The target was a NucS domain-containing endonuclease from Deinococcus.

Target sequence: MGLYAQDADGNYVVVELKRNNATQEAVHQLSRYVEAMSNTLPITARVRGILAAPGITRPAALSLERAGLEFREMQALPSARVTAAQPTLF

Starting nanobody, numbered sequentially along the chain: QVQLQESGGGLVQPGGSLRLSCAASGDISRLRGMGWYRQSPGKQRELVATIASNGRIHHVYSVKGRFTISRENAKNAWYLQMNSLKPEDTGVYYCHAVTLLNRRSWGQGTQVTVSS

Every structure and every effect on binding described here was predicted by computation, not measured.

The first design carried R56I and L101A. In the starting nanobody, Arg56 of CDR2 had no stable contact, while Leu101 of CDR3 lay against the target's Ser31, Val34, Glu35 and Ala67. The pair was predicted to impair binding severely, and the starting nanobody remained the incumbent. No reliable complex emerged. Shortening the leucine may have cost hydrophobic contact, but the two effects could not be separated.

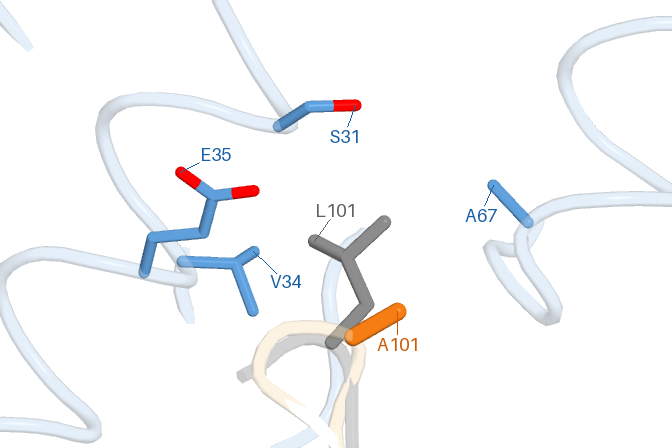
L101A overlaid on the earlier pose beside target Ser31, Val34, Glu35 and Ala67, with the old side chain gray, the new one orange and target residues blue. Here and below, any dashes link polar atoms that lie close in one sampled model; a bond that most other predictions lack is treated as absent in the text.

Design 2 introduced A52N and N54I into CDR2, where Ala52 grazed the target's Ile43 and Asn54 made no lasting contact. Its predicted affinity was far below the incumbent's, and it was set aside. Its placement was uncertain, and the sparse original contacts offered no explanation.

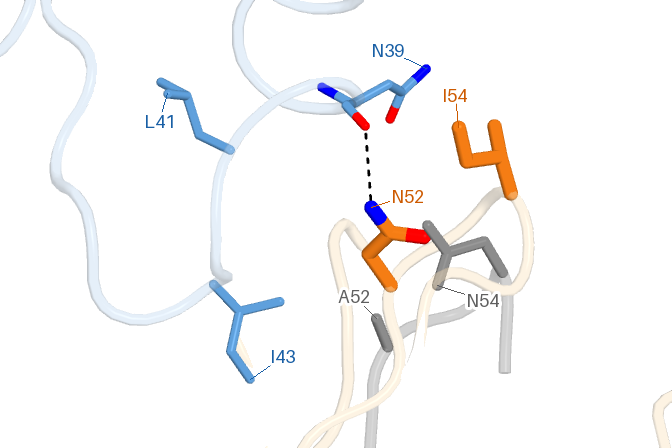
A52N and N54I with target Asn39, Leu41 and Ile43.

Design 3 combined T50V, at a CDR2 threonine resting on the target's Ile43, with N54V, at the same unengaged asparagine. Had it been adopted, the incumbent would by prediction have remained much the better binder. No dependable pose was found. Valine preserves threonine's shape but lacks its hydroxyl, a loss that may have mattered, although N54V could equally have been responsible.

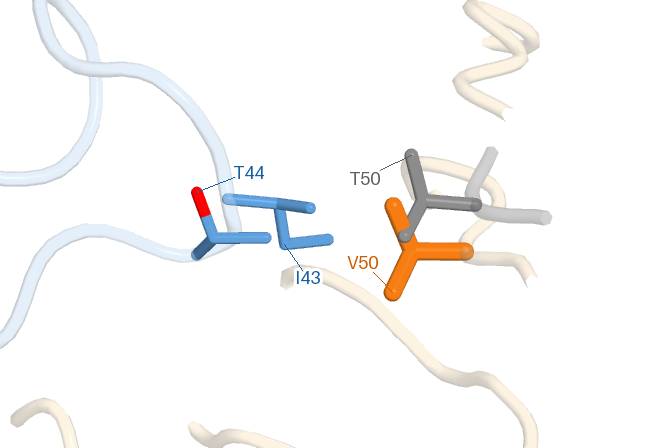
T50V with target Ile43 and Thr44.

Design 4 brought together A52N, L100Y and L101A. Ala52 had skimmed the target's Ile43, Leu101 had covered Ser31, Val34, Glu35 and Ala67, and Leu100 had lain on Glu35 while its backbone hydrogen-bonded to Ser38. The combination improved predicted binding and became the incumbent.

Tyr100 stretched along the target helix over Glu35, Ser38 and Asn39, hydrogen-bonding to the last. Ala101 retained only Ala67, and Asn52 lightly met Asn39, Leu41 and Ile43. The binder's Arg32 and Asn102 lost their bonds to Ser38, Asn102 exchanged packing on Val47 for a bond to its backbone, and Arg103 gained a bond to the backbone of Glu65. Tyrosine's broad ring and polar tip plausibly suited this polar helix face, though the gain belonged to all three mutations together.

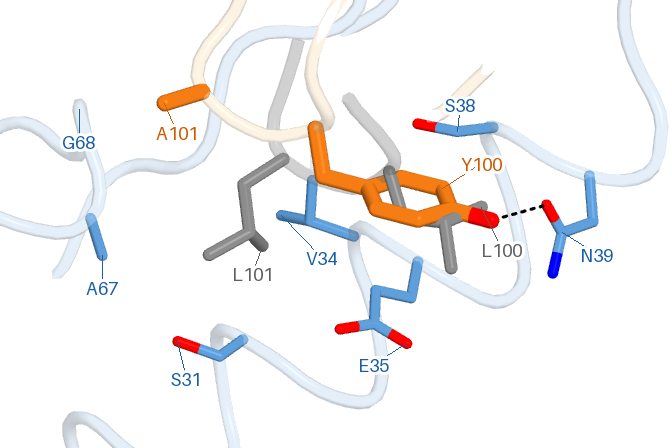
L100Y and L101A with target Ser31, Val34, Glu35, Ser38, Asn39, Ala67 and Gly68.

Design 5 made the mutations N54R and R56Q. Asn54 now brushed the target's Asn39, and Arg56 its Thr40 and Leu41. Modelled affinity was about the same as that of the incumbent, which was retained. Arg54 settled against Asn39, while Gln56 only just reached it. These peripheral contacts apparently contributed little on balance.

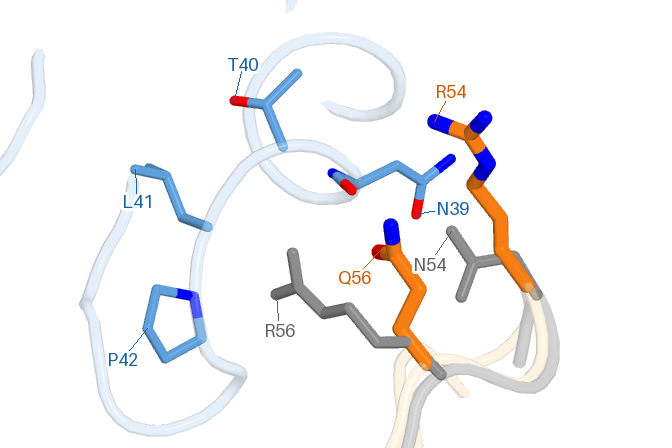
R56Q and N54R with target Asn39, Thr40, Leu41 and Pro42.

Design 6 paired R32H with N54T. Arg32 of CDR1 lay against the target's Ser38 and Ile43 and hydrogen-bonded to the backbone of Pro42 and Ala45; Asn54 only grazed Asn39. Adopting the pair would have meant a far weaker predicted binder, so the incumbent stood. The complex could not be modelled with confidence. Histidine's shorter reach may have forfeited the bonds to the target loop, but its effect was not isolated from that of Thr54.

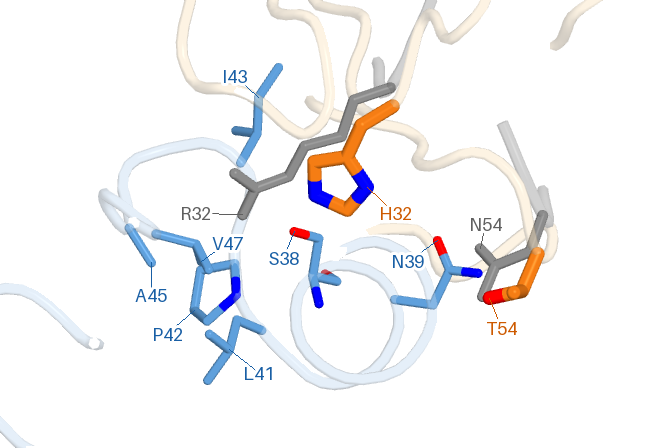
R32H and N54T with target Ser38, Asn39, Pro42, Ile43 and Ala45.

In design 7, G35S and N54Y replaced a CDR1 glycine marginally touching the target's Ile43 and the asparagine at the edge of Asn39. They made essentially no difference to computed binding and were not kept. Ser35 remained marginal, and Tyr54 leaned on Asn39. The binder's Arg32 regained its bond to the backbone of Ser38, while Arg104 lost one to that of Ile43, changes that perhaps cancelled.

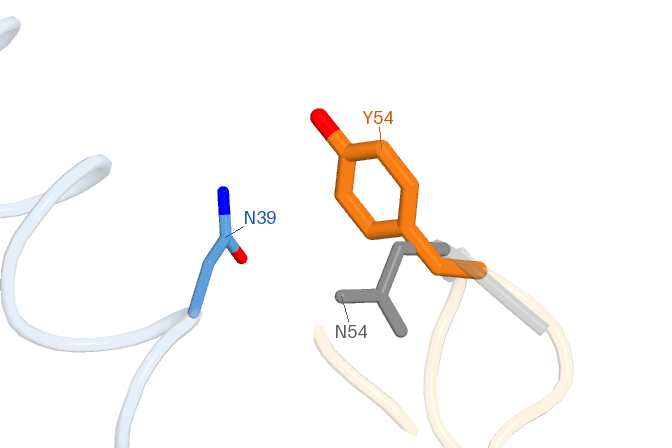
N54Y with target Asn39.

Design 8 carried R32F and G35A, altering the arginine that engaged the target's Ser38, Pro42, Ile43 and Ala45, and the glycine close to Ile43. Its expected affinity fell far short of the incumbent's, and it was discarded. No credible pose resulted. A phenylalanine side chain cannot donate hydrogen bonds to backbone carbonyls, which was a plausible cause, although the added methyl at position 35 may have contributed.

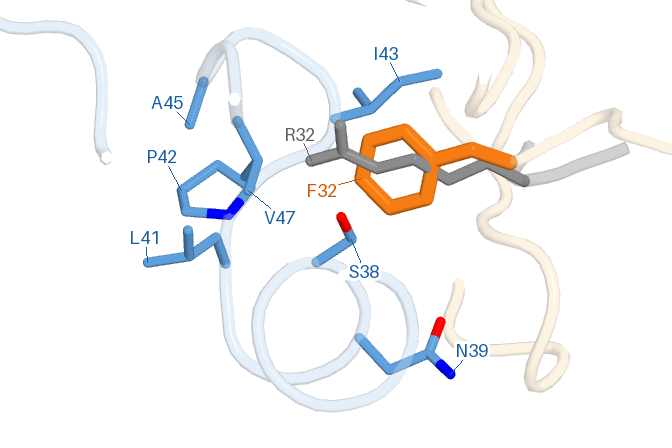
R32F with target Ser38, Asn39, Pro42, Ile43 and Ala45.

Design 9 altered CDR3 through Y100F, N102G and R104E. Tyr100 had spanned the target's Glu35, Ser38 and Asn39, Asn102 had rested on Arg46 and bonded to the backbone of Val47, and Arg104 had bonded to the backbone of Ile43. Set against this variant, the incumbent was predicted to bind far better, and it stayed. Phe100 kept Glu35 and Ser38 but lost Asn39, Gly102 disengaged, and Glu104 merely approached Arg46. The loop had presumably surrendered too much hydrogen bonding at once.

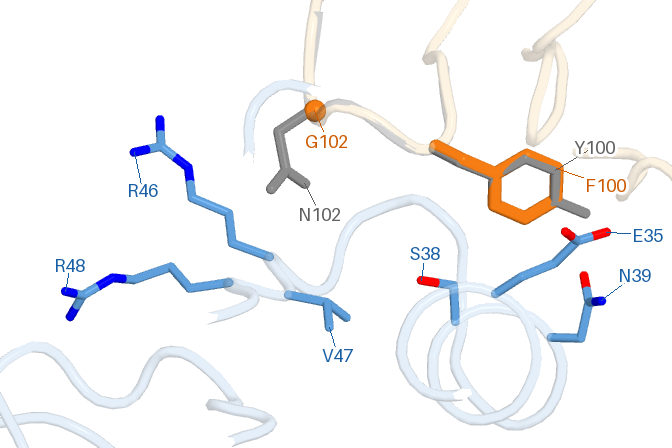
Y100F and N102G with target Glu35, Ser38, Asn39, Arg46, Val47 and Arg48.

Design 10 combined R32S and T50V. Both original residues lay on the target's Ile43, and Arg32 also held Ser38 and the backbone of Pro42 and Ala45. The mutations sharply impaired predicted binding and were dropped. No trustworthy pose was obtained. Serine was probably too short to replace arginine's contacts, yet T50V had now featured in two large losses and was also suspect.

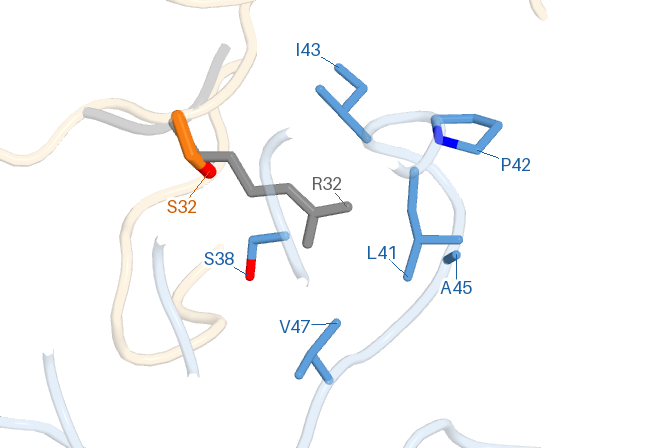
R32S overlaid on the earlier pose beside target Ser38, Leu41, Pro42, Ile43, Ala45 and Val47.

Design 11 introduced M34V and R56I. Met34 of CDR1 had only slight contact with the target's Ile43, as did Arg56 with Thr40 and Leu41. Its modelled affinity was higher than the incumbent's, which it replaced. The binder's Val34 still only grazed Ile43, and Ile56 skimmed Asn39. Elsewhere, Ser53 gained a hydrogen bond to Asn39 and Asn54 closed against that residue, while Arg104 released the backbone of Ile43. The benefit therefore seemed indirect, perhaps arising from a better seating of CDR2.

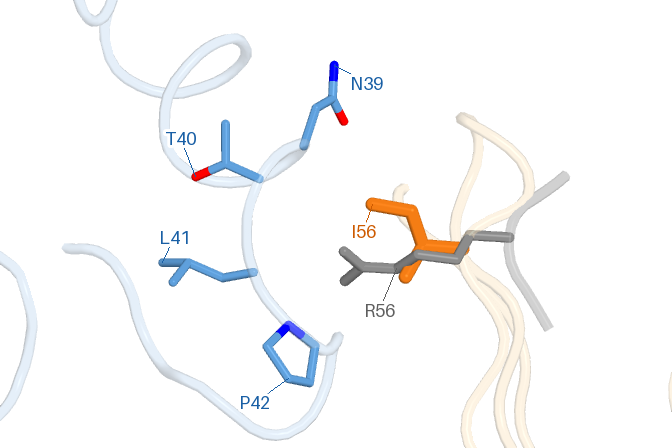
R56I with target Asn39, Thr40, Leu41 and Pro42.

Design 12 carried I56M, at the fringe of the target's Asn39, and Y100V, at the tyrosine that covered Glu35 and Ser38 and hydrogen-bonded to Asn39. Its adoption would have greatly weakened predicted binding, so the incumbent was kept. The variant could not be reliably positioned. Valine has neither tyrosine's reach nor its hydroxyl, making Y100V the likelier cause, though it was not tested alone.

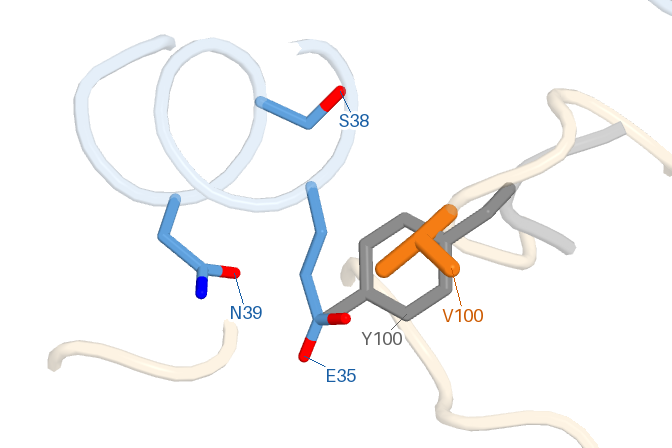
Y100V with target Glu35, Ser38 and Asn39.

Design 13 joined R32H to N54Q. Arg32 still gripped the target's Ser38, Ile43 and the backbone of Pro42 and Ala45, while Asn54 now lay on Asn39 and bonded to its backbone. Computed binding was about unchanged, and the incumbent remained. His32 kept the packing on Ser38 and Ile43 and hydrogen-bonded to the backbone of Ser38 instead of the loop. Gln54 touched Asn39 without a bond. A shorter donor could apparently serve at position 32, so the loss in design 6 may have reflected Thr54 or the earlier background.

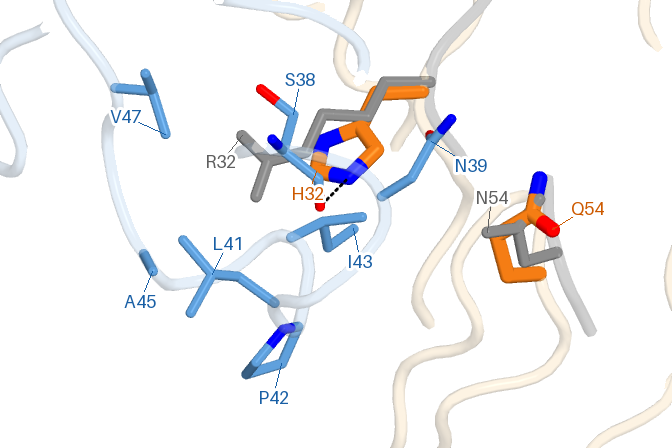
R32H and N54Q with target Ser38, Asn39, Pro42, Ile43 and Ala45.

Design 14 comprised N54I and R104E, replacing the asparagine bonded to the backbone of the target's Asn39 and an arginine that by then scarcely reached Ile43. Its predicted affinity exceeded the incumbent's, and it was carried forward. Ile54 packed against Asn39 without the bond, and Glu104 had no persistent contact. The binder's Arg32 recovered its bond to the backbone of Ser38, while Val98 lost its packing on Ile43. These contacts did not clearly explain the gain. Both mutations had appeared in much poorer designs, suggesting that their effects depended on the accompanying residues.

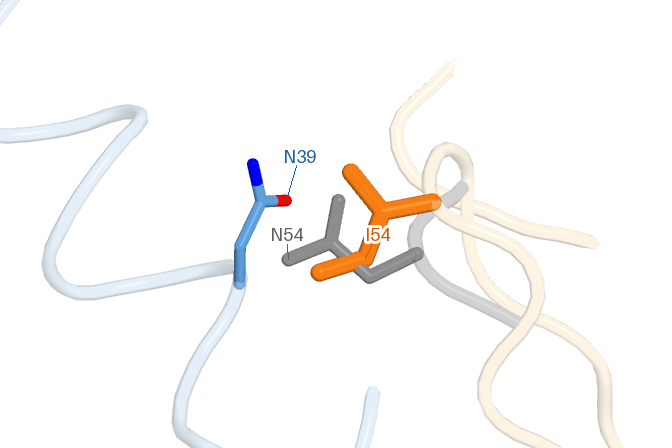
N54I with target Asn39.

Design 15 combined S53A, Y100F and N102G. Ser53 and Tyr100 each hydrogen-bonded to the target's Asn39, the tyrosine also covering Glu35 and Ser38, while Asn102 engaged Arg46 and the backbone of Val47. Had it gone ahead, the incumbent would have been much the stronger predicted binder, so it was rejected. Phe100 preserved the packing but not the bond, Ala53 hardly reached Asn39, and Gly102 lost contact. As in design 9, removing polar groups seemed costly, and glycine may also have loosened CDR3.

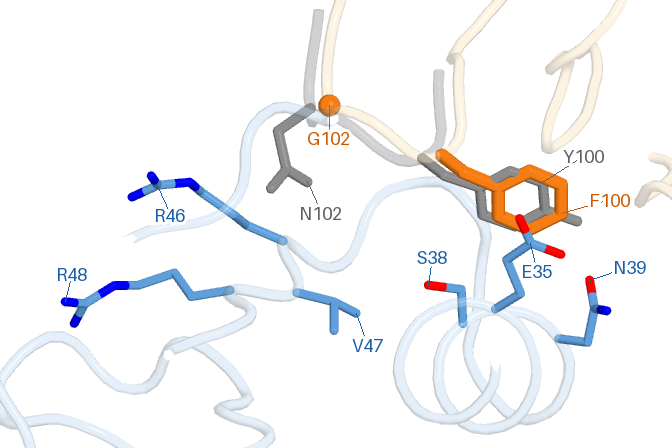
Y100F and N102G with target Glu35, Ser38, Asn39, Arg46, Val47 and Arg48.

Design 16 paired S53A, at the serine bonded to the target's Asn39, with H58D, at a CDR2 histidine lacking stable contact. The pair made no appreciable difference to predicted binding, and the incumbent was retained. Ala53 only brushed Asn39, and Asp58 remained unengaged. The serine's bond thus appeared dispensable, pointing to Y100F, N102G or both as the source of the preceding loss.

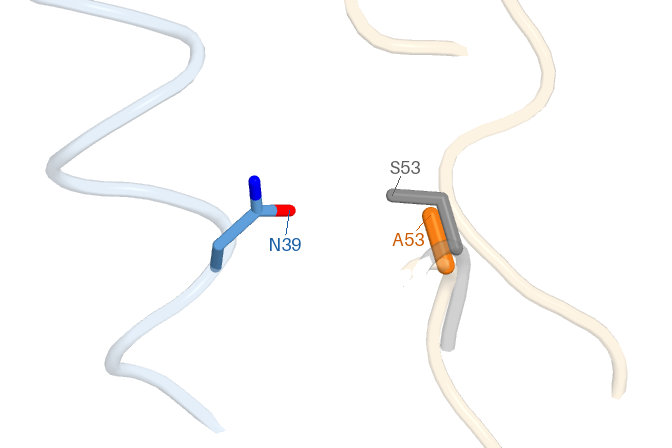
S53A with target Asn39.

The best design overall was design 14, carrying M34V, A52N, N54I, R56I, L100Y, L101A and R104E. It was predicted to bind far better than the starting nanobody, through a confidently modelled interface.

Its sequence was: QVQLQESGGGLVQPGGSLRLSCAASGDISRLRGVGWYRQSPGKQRELVATINSIGIIHHVYSVKGRFTISRENAKNAWYLQMNSLKPEDTGVYYCHAVTYANRESWGQGTQVTVSS

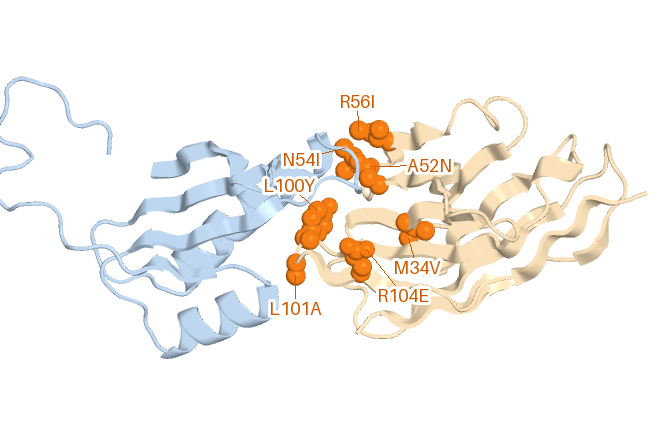
The whole final complex, with the target pale blue, the binder pale orange and side chains differing from the start as orange spheres.

Taken together, the predictions favored a binder that combined packing with hydrogen bonding along the target's Glu35–Asn39 helix and the adjoining loop and strand. In CDR3, they favored tyrosine at position 100, covering the helix and bonding to Asn39, and asparagine at 102, meeting Arg46 and the backbone of Val47. In CDR1, position 32 suited a hydrogen-bond donor able to pack on Ser38 and Ile43: arginine or, in one setting, histidine. The binder's Arg30 formed a salt bridge with Glu35 and its Arg103 bonded to the backbone of Glu65 and Arg66, although neither was varied. In CDR2, Thr50 rested on the target's Ile43, while Asn52, Ser53 and Ile54 gathered around Asn39, with positions 53, 54 and 56 allowing some latitude.

The predictions disfavored designs that removed the Tyr100 hydroxyl and the Asn102 side chain together, or that placed valine at 50 or 100, or phenylalanine or serine at 32. Because every mutation was tested alongside others, these preferences applied most securely to the combinations examined.